# Shaping a nanobody against a copper amine oxidase

A phenylalanine stood out near the N terminus of the target, a large aromatic side chain in a loop that continued through proline, glycine and glutamate. The target was copper amine oxidase from Gongylonema pulchrum, possibly just one domain of it, and the binder was a nanobody.

Target sequence: MYRYQVFPGETMTMKVGSNTKDVKIGLHAVKDRKLIVKDGEITDFGKKKFGDLLSFEGGVFKIKDVSQQNAGGYSYSLKGNPKMPMMNVVSVFEI

Starting nanobody: EVQLVESGGGQVETGGSLRLSCQASGSLFGMDGLAWFRQRPGKEREFVATIKLDEPQITYGSSVKGRFTISRDNAKSTVYLQMNSLKPEDTAVYYCYAQKRSTVSWGQGTQVTVSS

Predicted starting complex, target first:
């Protein structure tokens, strides 16, 4: 598990690896997590939640103009391997 | 609770430099995040620069990257913002911010005015 702490208005960059194709958002049970990137593409849910602020390219996940609504868990499989689960926890400073 | 006092603001011509200081009432050691924000006339307060405990440790707002440098001096309990190549659009009140665990502190702000 890797921790990110960011200020509102900061761009958050997560290098999840070029073999990573799926990213989910959610801290809790796996079934409650939602895909925001699937097969390397931002999902309809990802677009609705983040608008144009989310990008995913070459294994690099970015959120521009971060807000409190972006805090939470971002999960993926390291090297695309489901037996190597990872979660990056994002905290956003209150201002 | 940490009290923060900014200084070093003032008037400067376009292309000039200023160094802002933010002195903390206690040690900077173990702070989760130290940052500068600014409020330009008629605008909302915006992120300028940060030094954080967790990644990404040092980042800058896109409009100041390459021109501003954040640093700290733990012996003096002071955070600095070196502002170079100043532009009229950098005119703002600059605020220092610190967070340690759940405790958040803001400075009173220092005015920076950049003339044409």

Every structure and every shift in binding described here came from computation, not from experiment. Residues are numbered sequentially along each chain, without an antibody numbering scheme. Each design was made from the best one so far, its parent, and judged against it. The starting nanobody could not be placed reliably on the target.

## The CDR2 loop and neighbouring CDR1

The first design combined Asp54Gly and Glu55Asp in the binder's CDR2, and it ranked worse than the parent. These replacements removed one negative charge and shortened the side chain carrying the next. Neither design had a dependable pose, so contacts could not explain the loss.

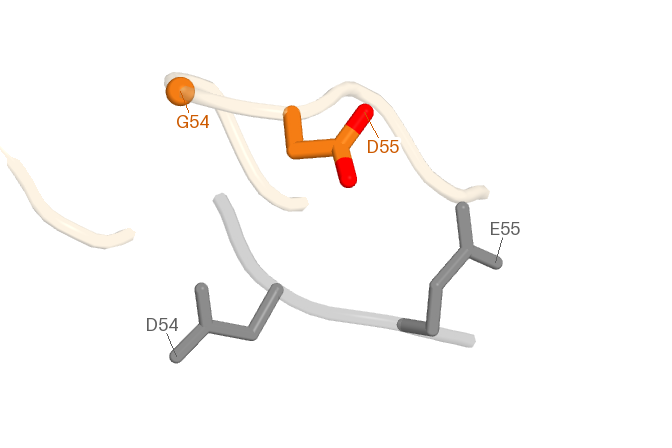
Asp54Gly and Glu55Asp, with the old binder laid onto the new pose, old side chains in gray and new in orange; target residues, blue in close-ups, were too distant to draw. Throughout, dashed lines are the polar contacts of just the one model drawn; only those that persist from model to model count as bonds in the text.

With Asp54Ile, predicted binding was reduced. A branched hydrocarbon took the place of the acid, and the nanobody's position remained uncertain.

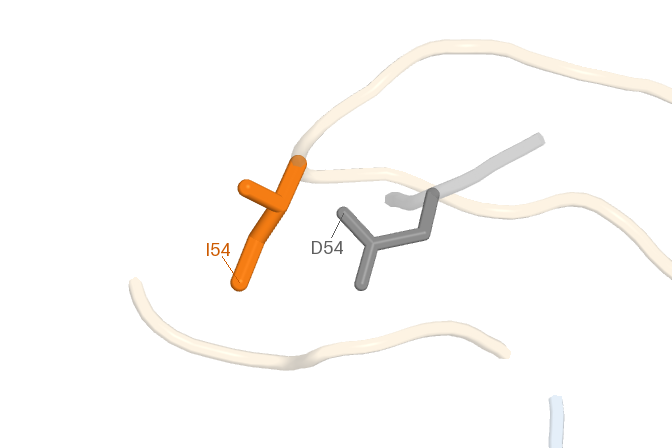
Asp54Ile, with no target residue near enough to draw.

Asp54Ala also ranked worse, again without a settled pose. Since small and bulky nonpolar residues both lost to aspartate, its charge or its influence on loop shape may have been useful.

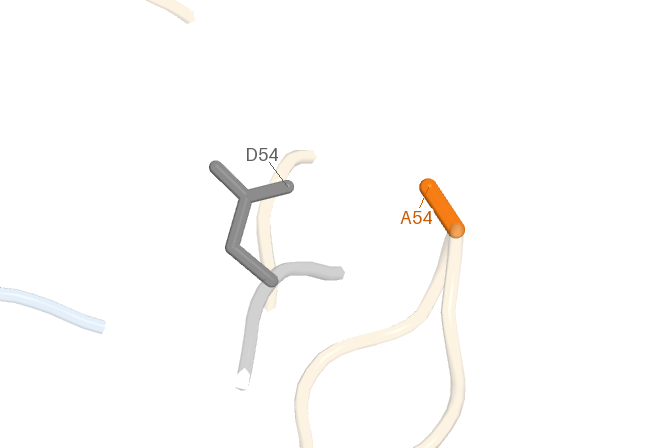
Asp54Ala, with no target residue within drawing range.

In CDR1, Gly33Ser together with Ala35Thr was predicted to weaken binding. Each added bulk and a hydroxyl at a small residue, but there was no trustworthy interface to inspect, and neither could be blamed individually.

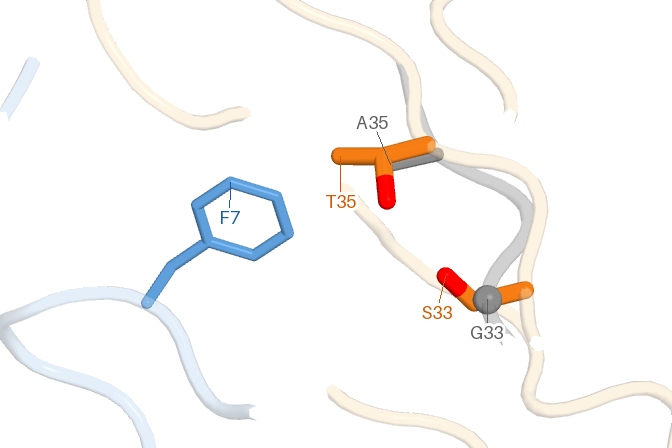
Gly33Ser and Ala35Thr, shown with target Phe7.

Back in CDR2, Lys52Arg with Glu55Ile made the nanobody less likely to bind, by the model. The pair preserved a positive charge and exchanged an acid for a hydrophobic residue. The placement was still too doubtful to suggest a cause.

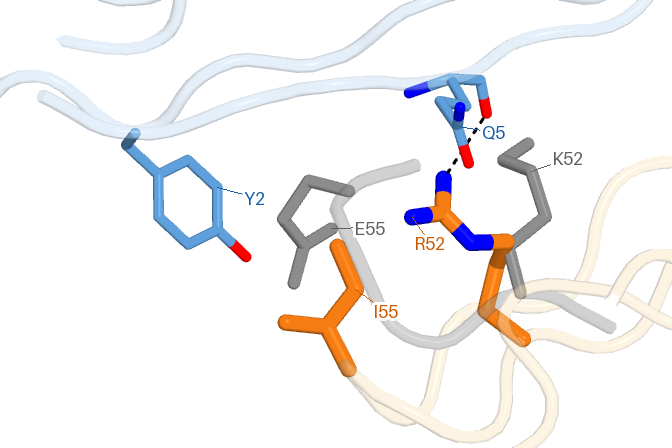
Lys52Arg and Glu55Ile, shown with target Tyr2 and Gln5.

Lys52Tyr gave lower predicted affinity. Trading the flexible cation for an aromatic ring produced no reliable pose, and the starting sequence remained the parent.

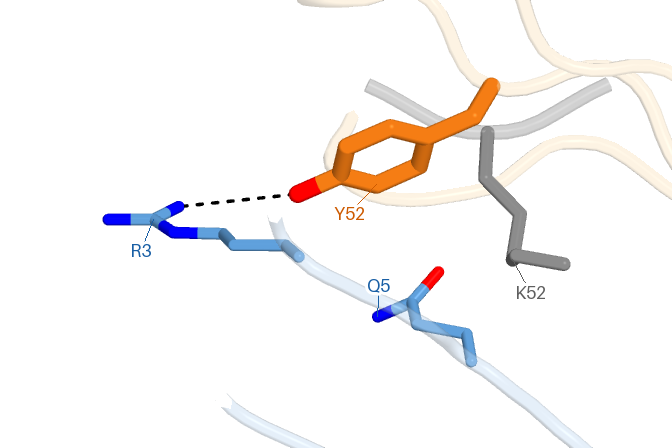
Lys52Tyr, shown with target Arg3 and Gln5.

## CDR3 and the target's C terminus

Val104Arg, in CDR3, improved predicted binding. The nanobody now had a defined pose, in which Arg104 lay against target Glu94, formed a salt bridge with its carboxylate and hydrogen-bonded to its backbone. A long, positively charged donor suited this acidic spot, where a valine side chain could have offered neither polar interaction. Arg104 was carried forward.

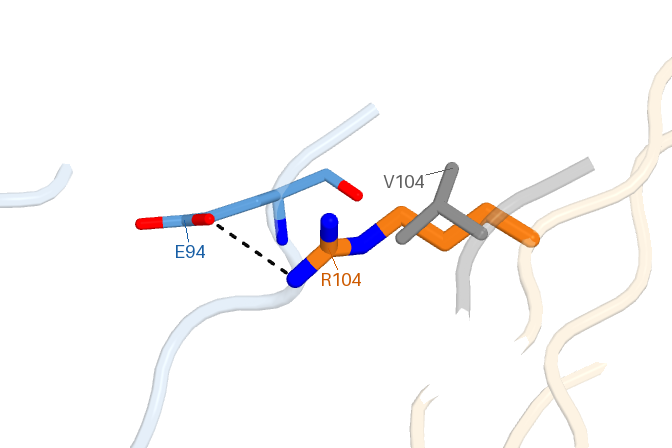
Val104Arg, shown with target Glu94.

Arg104Pro left predicted binding essentially unchanged. Proline gave up the interactions with Glu94 and made no lasting contact of its own, while binder Lys52 came to rest against target Phe7. That gain may have offset the loss. The salt bridge was evidently dispensable in this background, and some of the previous improvement may have come simply from removing valine. The parent kept its arginine.

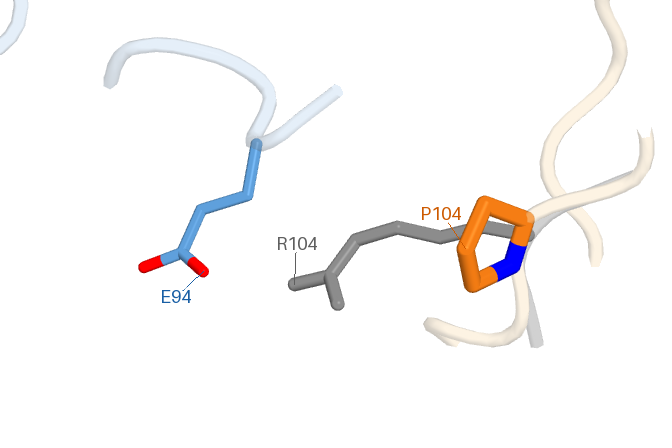
Arg104Pro, shown with target Glu94.

## The CDRs around target Phe7 and Phe93

Gly30Ser, in CDR1, ranked better and became part of the parent. Neither residue touched the target consistently, so contacts did not account for the gain. Serine allows fewer backbone conformations than glycine and might have steadied the loop.

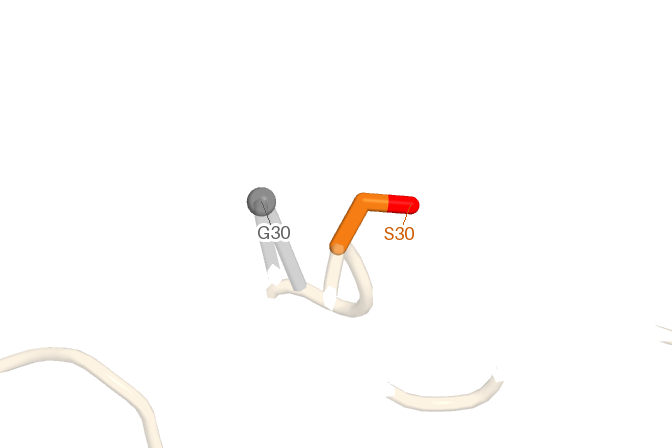
Gly30Ser, with no target residue close enough to show.

Combining Lys52Tyr with Arg104Pro sharply reduced predicted binding. In the parent, Lys52 hydrogen-bonded to the backbone of target Gln5, leaned on Phe7 and formed a salt bridge with Glu10. Arg104 held target Glu94 as before and also touched Ile95. With both replaced, the pose became unreliable. Losing charge pairs on both sides of the site may have been too costly, although this design could not apportion the damage.

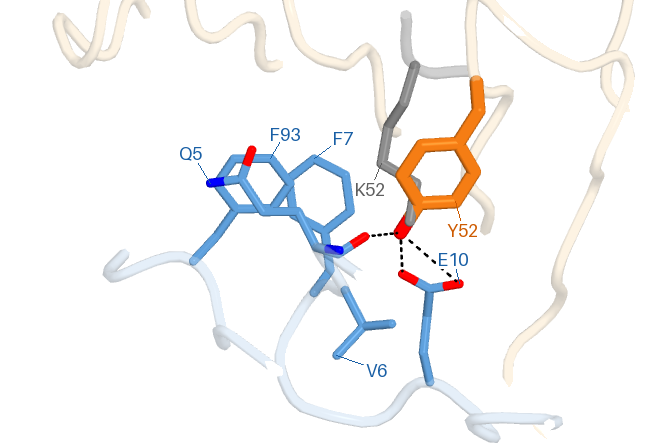
Lys52Tyr, shown with target Gln5, Val6, Phe7, Glu10 and Phe93.

Gly33Lys in CDR1 and Gln99Lys in CDR3, made together, ranked far worse. Gly33 had only grazed target Phe7 and Phe93, while Gln99 had rested against Phe93, and the new design could not be placed with confidence. Long, charged side chains were probably hard to accommodate beside those rings, whether through crowding or the cost of burying charge. Either lysine, or both, could have been responsible.

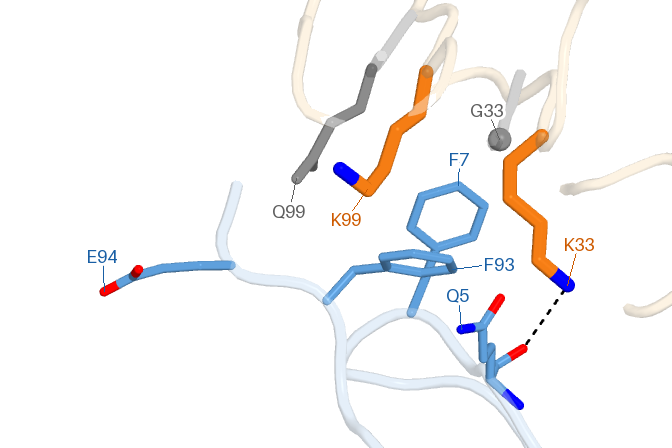
Gly33Lys and Gln99Lys, shown with target Gln5, Phe7, Phe93 and Glu94.

Predicted affinity was much lower with Tyr97Arg, at the base of CDR3. The tyrosine had lain against both Phe7 and Ile95 of the target, bridging hydrophobic residues from opposite ends of the chain. With arginine, no dependable pose remained. The residue that suited the acidic surroundings of position 104 was apparently a poor substitute for an aromatic ring on this nonpolar patch.

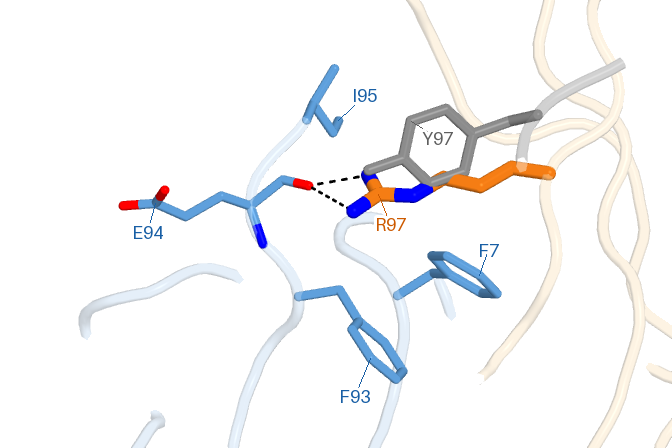
Tyr97Arg, shown with target Phe7, Phe93, Glu94 and Ile95.

## CDR1, CDR2 and the stretch from target Gln5 to Glu10

Met31Leu in CDR1, paired with Lys52Arg in CDR2, was predicted to strengthen binding. Position 31 had no persistent target contact before or after. Arg52 retained the hydrogen bond to the backbone of target Gln5 and the salt bridge with Glu10, but lost lysine's contact with Phe7.

The broad guanidinium group may have made those polar interactions with better geometry, or leucine may have helped organize CDR1. Neither replacement was tested alone, and Arg52 had earlier appeared in a losing design alongside Glu55Ile, so the credit belonged to the pair. Both were carried forward.

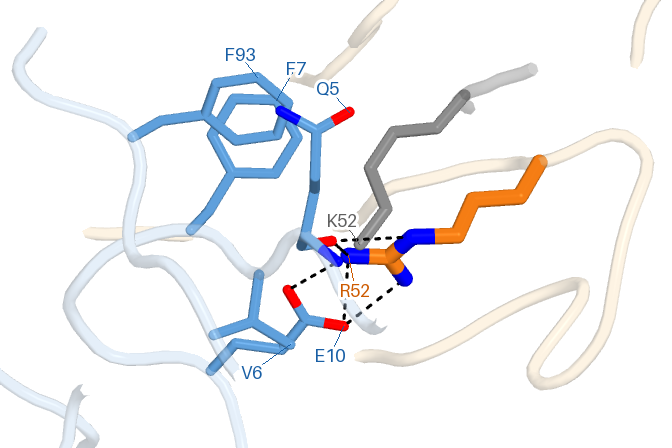
Lys52Arg, shown with target Gln5, Val6, Phe7, Glu10 and Phe93.

Arg52Tyr ranked worse than this new parent. Tyrosine still reached the backbone of target Gln5 with a hydrogen bond, and it both touched and hydrogen-bonded to Glu10. Elsewhere, binder Arg104 gained packing against target Glu94. The salt bridge to Glu10 was gone, however, which suggested that a neutral donor could not fully stand in for a positive charge. Consistent with that, every design with Tyr52 had fallen below its parent.

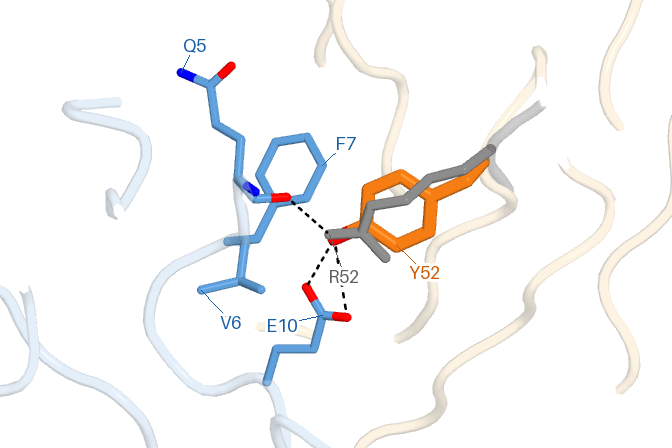
Arg52Tyr, shown with target Gln5, Val6, Phe7 and Glu10.

Ala35Ile, in CDR1, made the design far less likely to bind, by the model. Alanine's methyl group had sat against target Phe7, and with isoleucine the pose was no longer well defined. The larger, branched side chain probably occupied space that the target's ring needed.

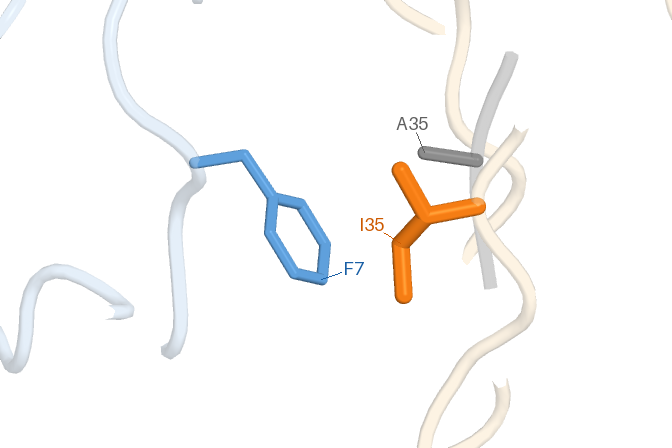
Ala35Ile, shown with target Phe7.

Ala35Phe likewise greatly reduced predicted binding. An aromatic ring could in principle have stacked with target Phe7, but no reliable pose emerged. Taken with isoleucine, and more loosely with the earlier pair containing threonine, this pointed to a size limit at position 35. Alanine stayed.

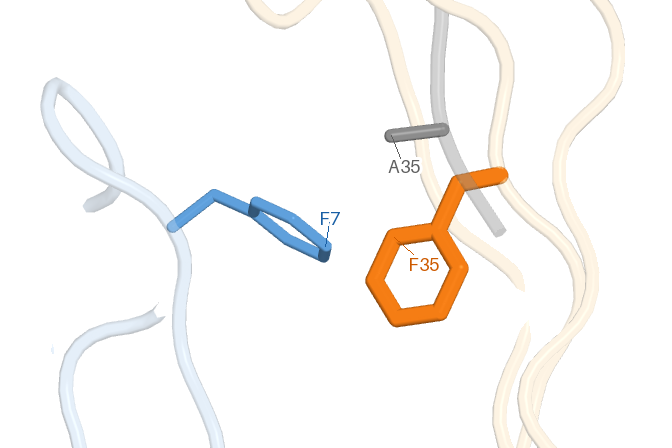
Ala35Phe, shown with target Phe7.

## The interface as a whole

The best design overall carried Gly30Ser, Met31Leu, Lys52Arg and Val104Arg. It ranked far better than the starting nanobody, and its interface was predicted with moderate confidence.

Final nanobody: EVQLVESGGGQVETGGSLRLSCQASGSLFSLDGLAWFRQRPGKEREFVATIRLDEPQITYGSSVKGRFTISRDNAKSTVYLQMNSLKPEDTAVYYCYAQKRSTRSWGQGTQVTVSS

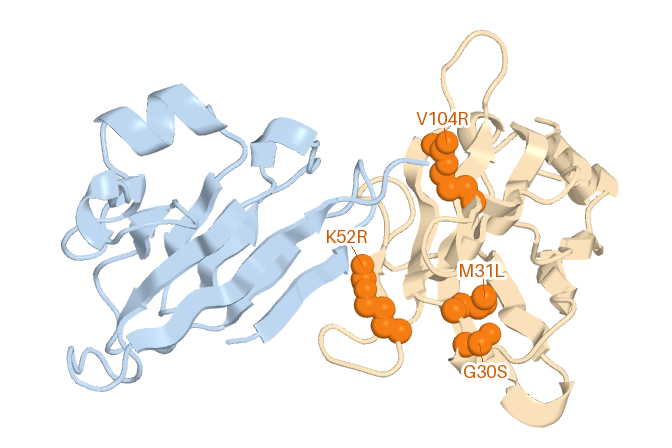
The whole final complex, with the target in pale blue, the binder in pale orange and the side chains that differ from the start as orange spheres.

The predictions favored a binder that presented an aromatic surface to target Phe7 and Ile95. Binder Tyr97 and framework Phe37 touched both, while Ala35 and Thr50 sat against Phe7. Also from the framework, Trp106 met target Ile95, and Phe47 lay along Phe7, Gly9 and Glu10. Around this centre, binder Asp32 and Gln99 contacted target Phe93, Pro56 met target Tyr4, and Thr59 hydrogen-bonded to target Glu10. Of these binder positions only 35, 97 and 99 were varied, so the roles of the others rested on the modelled structure alone.

On the flanks, the favored side chains were long, positive hydrogen-bond donors. Binder Arg52 paired with target Glu10 and reached the Gln5 backbone. Binder Arg104 hydrogen-bonded to the backbone of target Glu94 and rested on Ile95, though its salt bridge was absent from the final model and proline had once done about as well there.

The predictions thus favored an aromatic residue at 97, a small one at 35, a cation at 52 and, less strictly, arginine at 104, with Ser30 and Asp54 retained outside the contact surface. They argued against bulk at 35, tyrosine at 52, and new positive charges on the hydrophobic patch formed by target Phe7, Phe93 and Ile95.